Student: The target is a SnoaL-like domain-containing protein from Enterococcus, possibly just one domain of it, and the binder is a nanobody.

Target sequence: MIEKERARRIADEVVTYFLSHDCTDITSQMTFKEVGFTAKVCGPCPERPADLEHFIDMLNTPRDITLENYYVELLGGHQTIHEEKDYYLLGLMIDEATIVFEDDFLTVHLFRKTYGQGN

Starting nanobody: QVQLQESGGGSVQPGGSLTLSCAASGYTFSVYDMGWFRQAPGKENEGVAAISYDGDSTTYADSVKGRFTISRDNAKDTVYLRMNSLKPEDTAIYYCASLFELTLDTPYPSYWGQGTQVTVSS

Co-folded model of the target and the binder:
């Protein structure tokens, strides 16, 4: 199913965010609900990521459903290392993000709504 | 902005009943597990009850089983705690929270309410 592949790529980009900040003890949980997909990626991070506030801002970019096939092809580093463009693209593909960093433990929770289509 | 607003607190005599409500806004309520937590004076927060995002699963602290009931209405973005047979030990500030998972452990929830006072005294 196309939605499952998109969900996998979205979750993979969050895992890559953790790895890029040397957060290497990672738990990832994906749940497909009738209303949509949630992902929770969490684990200890030795240091607060220096770009965390920017990451939060980019993930809260309003979703753009009109060109999602185009956005998903750009996501995942075929052209770039993890940069601001990848954070922005991730934000365009999700409806909500909640990010918490407490006691050297980072949690990222995403929600992506499923829209009905005839395909 | 995300808001969780509790209401329905107050003072009651032992054996009395109260129903707390928690109205959610600013996010997609129906994808979060929800919980009620409480803090008595001089004590740590403790989990009271939690309910899954779809309402199909619940869990309760042993101290409240059989007396408290958690429920939710996803059409109204609201979670409830019906409290019967109240005891002085139930006196606390009660908080609702959006949870990353269905648990009464005090993890880092995504969002907290401001709290509502429940006082049970003779």
């Amino acid at each position: 199913m196309i939605e499952k592949e998109r969900a996998r790529r979205i979750a993979d980009e969050v895992v890559t965010y953790f790895l890029s900040h040397d957060c290497t003890d990672i738990t990832s949980q994906m749940t497909f609900k009738e209303v949509g997909f949630t992902a929770k990626v969490c684990g200890p991070c030795p240091e607060r990521p220096a770009d965390l506030e920017h990451f939060i801002d980019m993930l809260n970019t309003p979703r753009d459903i009109t060109l999602e096939n185009y956005y998903v092809e750009l996501l995942g580093g075929h052209q770039t290392i993890h940069e601001e463009k990848d954070y922005y693209l991730l934000g365009l593909m999700i409806d909500e993000a909640t990010i918490v960093f407490e006691d050297d433990f980072l949690t990222v929770h995403l929600f992506r709504k499923t829209y009905g289509q005839g395909n | 902005q995300v808001q969780l607003q509790e209401s329905g607190g107050g003072s009651v005599q032992p054996g009395g009943s109260l129903t707390l409500s928690c109205a959610a806004s600013g996010y997609t309520f129906s994808v979060y597990d929800m919980g009620w937590f409480r803090q008595a004076p001089g004590k740590e927060n403790e989990g009271v009850a939690a309910i899954s995002y779809d309402g199909d699963s619940t869990t309760y602290a042993d101290s409240v089983k059989g007396r408290f009931t958690i429920s939710r209405d996803n059409a109204k973005d609201t979670v409830y705690l019906r409290m019967n047979s109240l005891k002085p030990e139930d006196t606390a500030i009660y908080y609702c929270a959006s949870l990353f998972e269905l648990t009464l452990d005090t993890p880092y929830p995504s969002y907290w309410g401001q709290g509502t006072q429940v006082t049970v005294s003779s």

Where is the binding site?

Tutor: Mostly on strands, which carry the target's Lys33, Thr38, Lys40, Glu96, Thr98, Val100, Glu102, Phe105, Thr107, His109 and Phe111, with Val35 in a loop. Numbering is sequential along each chain, not an antibody scheme, and every mutation is in the nanobody. Both the structures and their effects on binding are computed rather than measured.

Student: True or false: phenylalanine 100 to leucine, with tyrosine 111 to isoleucine, would outperform the starting design.

Tutor: False, it is predicted to underperform. In CDR3, Phe100 rests against the target's Lys40, Thr107 and His109, while Tyr111 touches and hydrogen-bonds to target Thr98. Losing two rings may weaken that fit, but the variant's placement is uncertain, and neither mutation can be blamed alone.

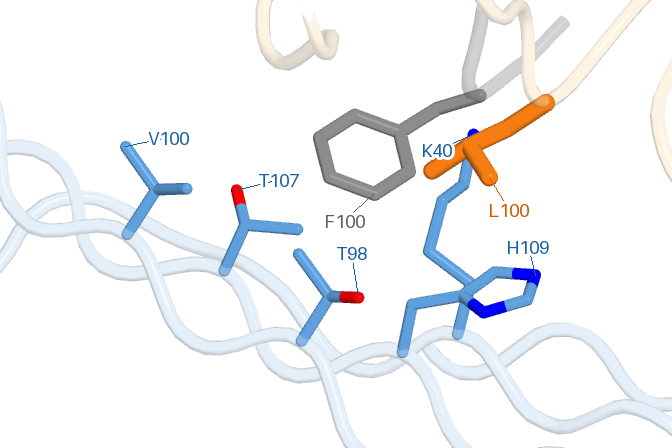
Phenylalanine 100 to leucine near target Lys40, Thr107 and His109, with the old side chain gray, the new one orange and target residues blue. Dashes in these pictures mark polar contacts in a single prediction; the text counts only contacts that most of the models share.

Student: Does tyrosine 27 to tryptophan, with tyrosine 108 to phenylalanine, cost us any binding?

Tutor: Yes, predicted binding falls. Tyr27 in CDR1 only grazes target Glu96, and Tyr108 in CDR3 lies against target Glu102 and Asp103. One ring grows and the other loses its hydroxyl, but without a reliable arrangement the cause stays open.

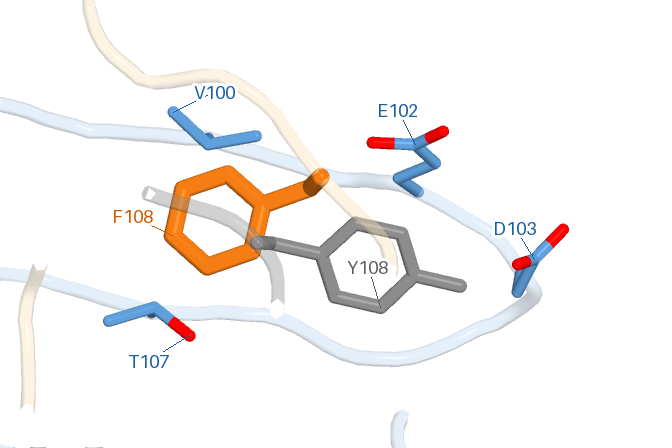
Tyrosine 108 to phenylalanine near target Glu102 and Asp103.

Student: Better, worse or a tie: serine 30 to isoleucine, with phenylalanine 100 to leucine?

Tutor: About a tie in the prediction, so the starting design stays. Ser30 in CDR1 just brushes target Val35. Leucine may be tolerable at 100, or the greasier isoleucine may offset a loss there; the complex is too uncertain to tell.

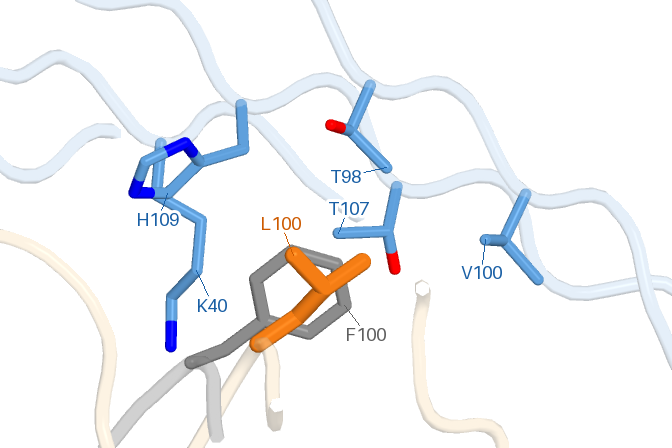
Phenylalanine 100 to leucine beside target Lys40, Thr98, Val100, Thr107 and His109.

Student: Is tyrosine 111 to phenylalanine likely to hurt the interaction?

Tutor: Yes, it is expected to hurt. Tyr111 hydrogen-bonds to target Thr98, and this mutation removes only its hydroxyl. That suggests the hydroxyl matters, although the variant has no dependable placement.

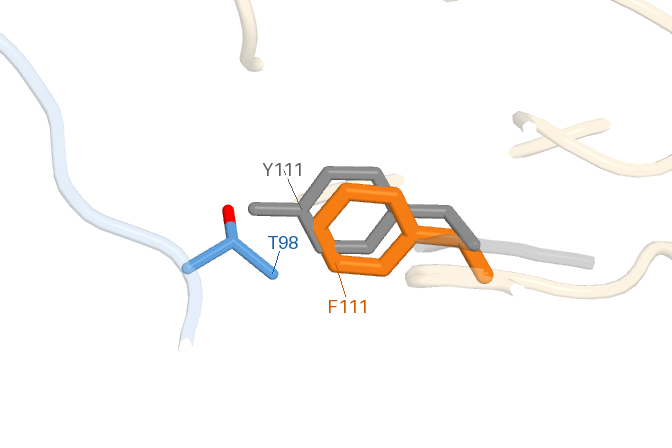
Tyrosine 111 to phenylalanine near target Thr98.

Student: True or false: threonine 28 to serine would beat the best design so far.

Tutor: False, it is predicted to do worse. Thr28 in CDR1 hydrogen-bonds to target Glu96 through both backbone and side chain, and leans on target Phe111. Serine keeps the hydroxyl but lacks the methyl, which may help with packing. Its own contacts are unresolved.

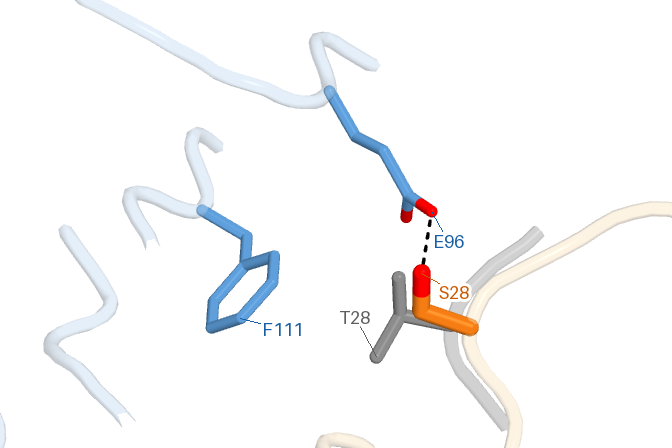
Threonine 28 to serine near target Glu96 and Phe111.

Student: Do we lose binding with valine 31 to arginine?

Tutor: Yes, by the prediction. Val31 in CDR1 nestles against the target's Thr38 and Phe111, and its backbone hydrogen-bonds to target Lys33. A long, positive side chain plausibly suits neither that snug spot nor the nearby lysine, though where it would settle is unclear.

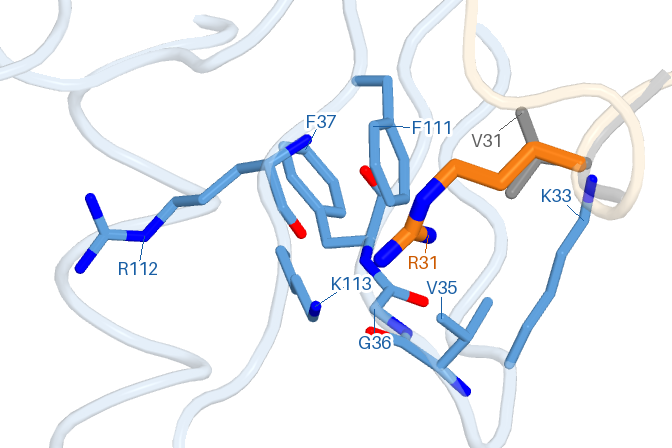
Valine 31 to arginine, laid onto the earlier design's pose, near target Lys33, Val35 and Phe111.

Student: How would you tag tyrosine 27 to aspartate: better, worse or tie?

Tutor: Worse, as modelled. Tyr27 hardly reaches target Glu96, and the variant has no trustworthy arrangement, so contacts explain little. The ring might support the shape of CDR1.

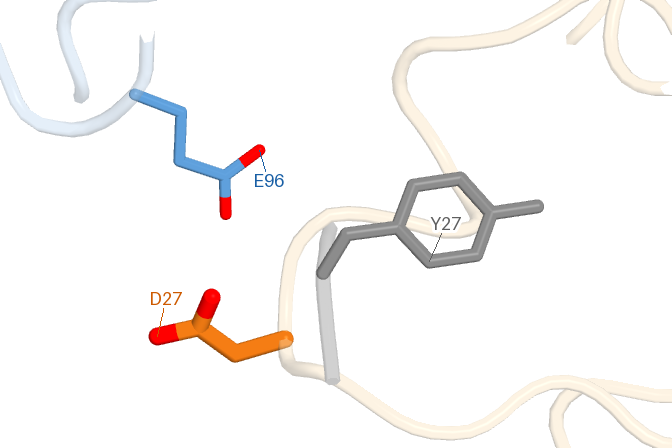
Tyrosine 27 to aspartate, laid onto the earlier design's pose, near target Glu96.

Student: Would tyrosine 27 to aspartate, with tyrosine 108 to serine, harm the interaction?

Tutor: Yes, harm is predicted. Serine removes the ring lying against target Glu102 and Asp103, and the resulting placement is doubtful. Since Asp27 already fares worse alone, this says little about position 108.

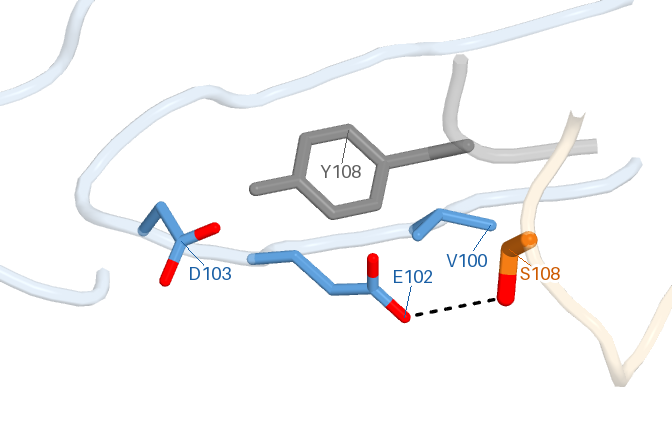
Tyrosine 108 to serine near target Val100, Glu102 and Asp103.

Student: True or false: threonine 28 to valine, with tyrosine 111 to aspartate, would come out ahead.

Tutor: False, it is expected to fall behind. Valine keeps threonine's shape without the hydroxyl for target Glu96, and aspartate removes the ring beside target Thr98. Either could matter, and the new contacts cannot be read reliably.

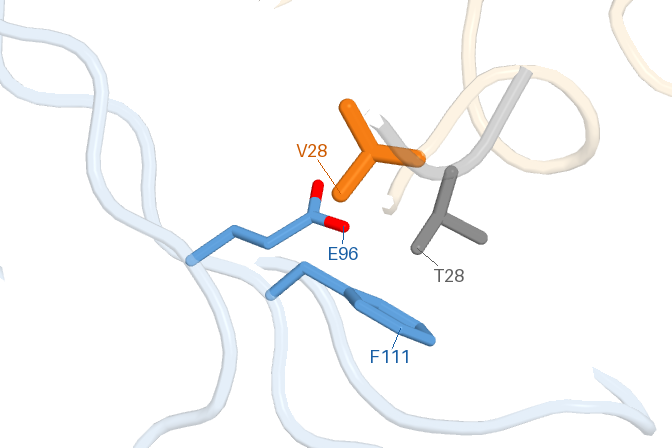
Threonine 28 to valine, laid onto the earlier design's pose, near target Glu96 and Phe111.

Student: Is there a cost to tyrosine 27 to lysine?

Tutor: Yes, computed binding drops, with no well-defined complex. Lysine could in principle pair with target Glu96, yet both charges fare worse at 27. That fits a structural role for the tyrosine better than a simple charge preference.

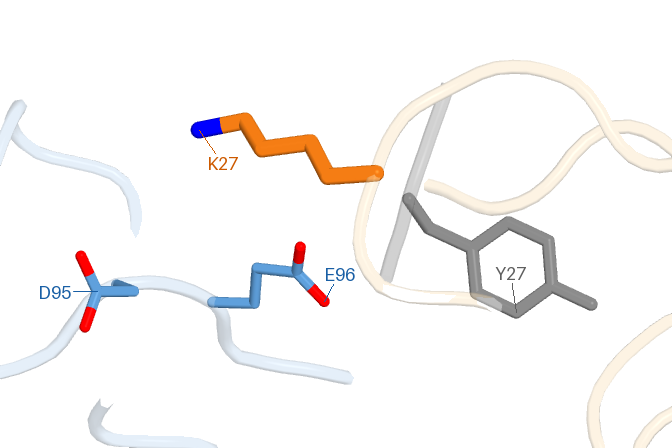
Tyrosine 27 to lysine, laid onto the earlier design's pose, near target Asp95 and Glu96.

Student: Which label fits phenylalanine 100 to glutamine: better, worse or tie?

Tutor: Worse, in the prediction. Glutamine puts a polar amide where the ring covers target Lys40, Thr107 and His109. Its placement is uncertain, but together with the tie involving leucine, this suggests a preference for hydrophobic bulk.

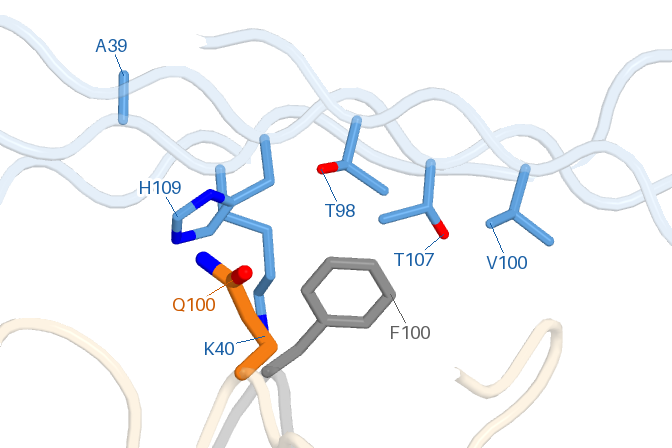
Phenylalanine 100 to glutamine, laid onto the earlier design's pose, near target Lys40, Thr107 and His109.

Student: Is serine 110 to alanine likely to weaken the interaction?

Tutor: No, it is predicted to help greatly, and becomes the best design so far. Ser110 in CDR3 sits against target Thr98, whereas alanine only skims the target's Thr98 and Val100. Elsewhere, the binder's Val31 gains contact with target Lys33. These shifts hardly explain so large a gain; perhaps alanine removes a poorly satisfied hydroxyl or helps the loop settle.

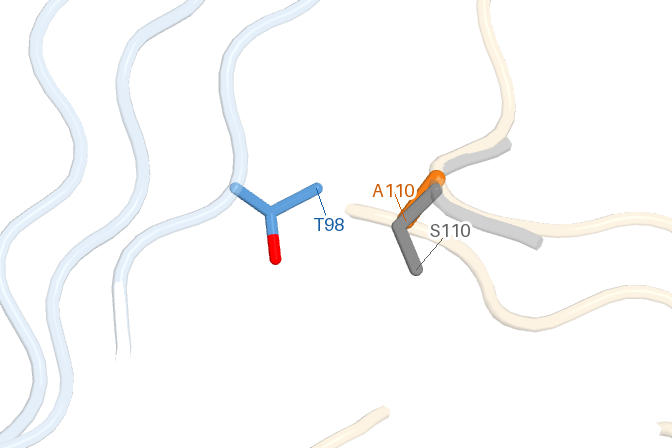
Serine 110 to alanine near target Thr98.

Student: True or false: adding tyrosine 111 to aspartate would outperform the Ala110 design.

Tutor: False, it is predicted to do far worse, with no dependable placement. Aspartate is polar but short and charged, and probably cannot replace both the tyrosine's packing and its hydrogen bond at target Thr98.

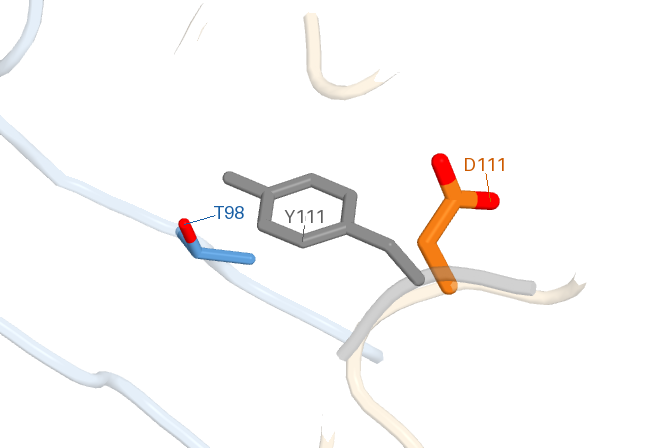
Tyrosine 111 to aspartate near target Thr98.

Student: Does threonine 28 to valine, with tyrosine 108 to serine, give up any binding?

Tutor: Yes, modelled binding declines. Val28 keeps the backbone hydrogen bond to target Glu96 and the contact with target Phe111, but loses the side-chain bond. Ser108 hydrogen-bonds to target Glu102, yet no longer reaches target Asp103 and Phe105 as the tyrosine does. The binder's Val31 also loses its packing against target Lys33. Either mutation could be responsible.

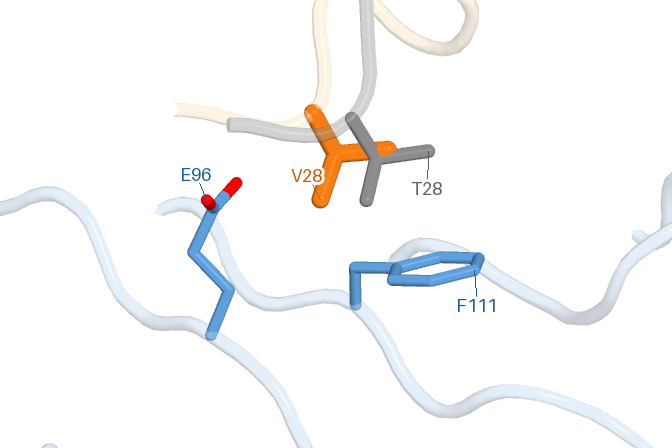
Threonine 28 to valine near target Glu96 and Phe111.

Student: Better, worse or tie for tyrosine 32 to arginine, with tyrosine 111 to phenylalanine?

Tutor: Worse, as computed. In CDR1, Arg32 keeps the tyrosine's hydrogen bond to target Thr98 and its packing on target His109, but loses the hydrogen bond to that histidine. The binder's Phe111 still touches Thr98 without bonding to it. That mutation fares worse alone in an earlier step, so arginine need not be the cause.

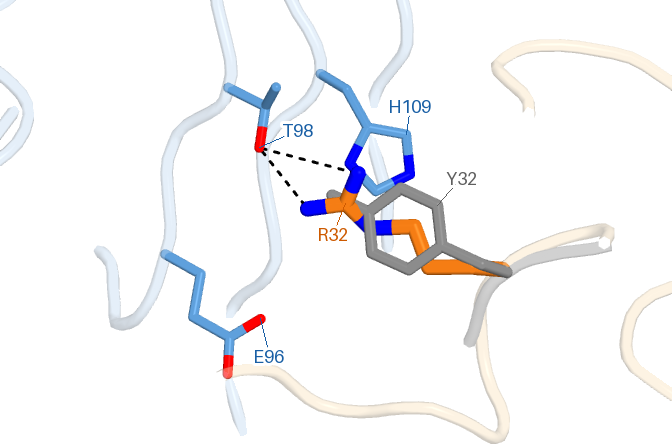
Tyrosine 32 to arginine near target Glu96, Thr98 and His109.

Student: Should we expect tyrosine 32 to phenylalanine, with tyrosine 53 to aspartate, to hurt?

Tutor: No, the pair is predicted to help, and both join Ala110 in the best design so far. Phe32 stays against target His109 while giving up hydrogen bonds to it and to target Thr98. In CDR2, Asp53 forms a salt bridge with target Lys33, which the tyrosine merely leans on. The binder's Val31 loses its backbone bond and packing with that lysine. The charge pair may outweigh these losses, but neither mutation is tested alone.

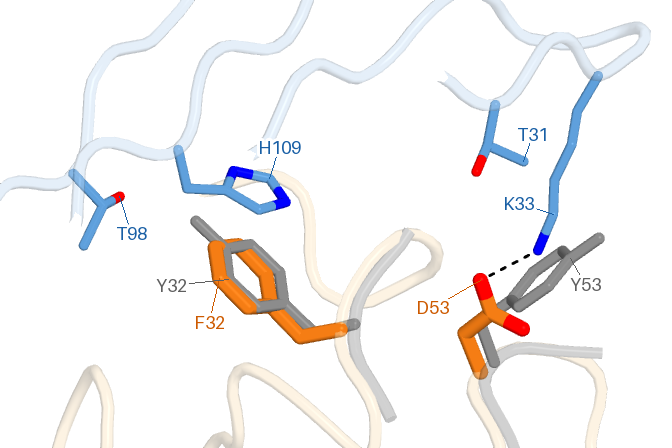
Tyrosine 32 to phenylalanine and tyrosine 53 to aspartate near target Lys33, Thr98 and His109.

Student: True or false: serine 30 to glutamate, with tyrosine 108 to arginine, would outperform the best design so far.

Tutor: True, it is predicted to, and both are kept. Glu30 reaches target Val35, where serine has no steady contact. Arg108 lies against target Glu102 and Phe105, giving up the tyrosine's packing and hydrogen bond with target Asp103. A positive charge may suit this acidic patch, although no salt bridge appears and the credit cannot be divided.

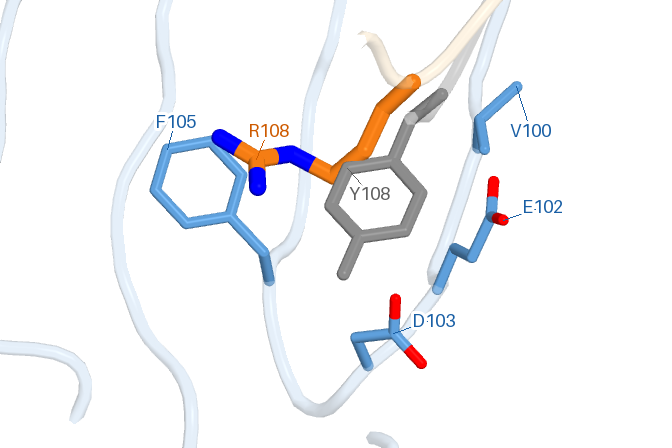
Tyrosine 108 to arginine near target Glu102, Asp103 and Phe105.

Student: Which design is best overall?

Tutor: That one, carrying Glu30, Phe32, Asp53, Arg108 and Ala110. It is predicted to bind far better than the start, with a confidently modelled interface.

Final sequence: QVQLQESGGGSVQPGGSLTLSCAASGYTFEVFDMGWFRQAPGKENEGVAAISDDGDSTTYADSVKGRFTISRDNAKDTVYLRMNSLKPEDTAIYYCASLFELTLDTPRPAYWGQGTQVTVSS

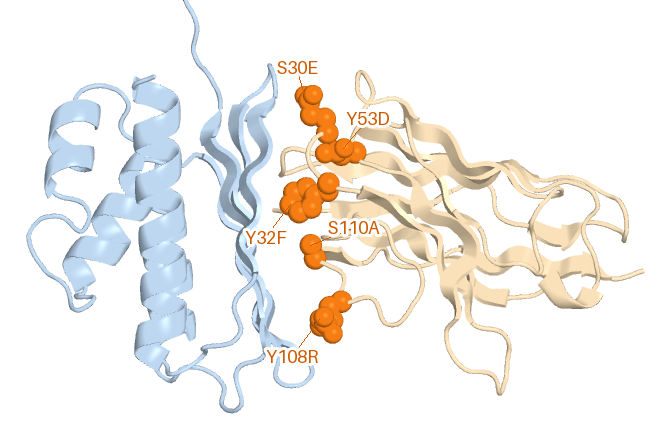
The whole final complex, with the target pale blue, the binder pale orange and side chains that differ from the start as orange spheres.

Student: So what does this target want from a binder?

Tutor: The predictions favor a core of hydrophobic packing and well-placed hydroxyls. Thr28 bonds to target Glu96 and, with the compact Val31, meets target Phe111. The binder's Phe100 covers the target's Thr98, Val100, Thr107 and His109 while its backbone bonds to target Lys40. Tyr111 offers both ring and hydroxyl to target Thr98, and alanine at neighboring 110 gives the clearest single gain.

Around that core, they favor Asp53 opposite target Lys33, Phe32 against target His109, Glu30 by target Val35, and Arg108 along target Glu102 and Phe105, though these are supported only as pairs. They argue against charges at 27, serine at 28, arginine at 31, glutamine at 100, and removing either the ring or the hydroxyl at 111.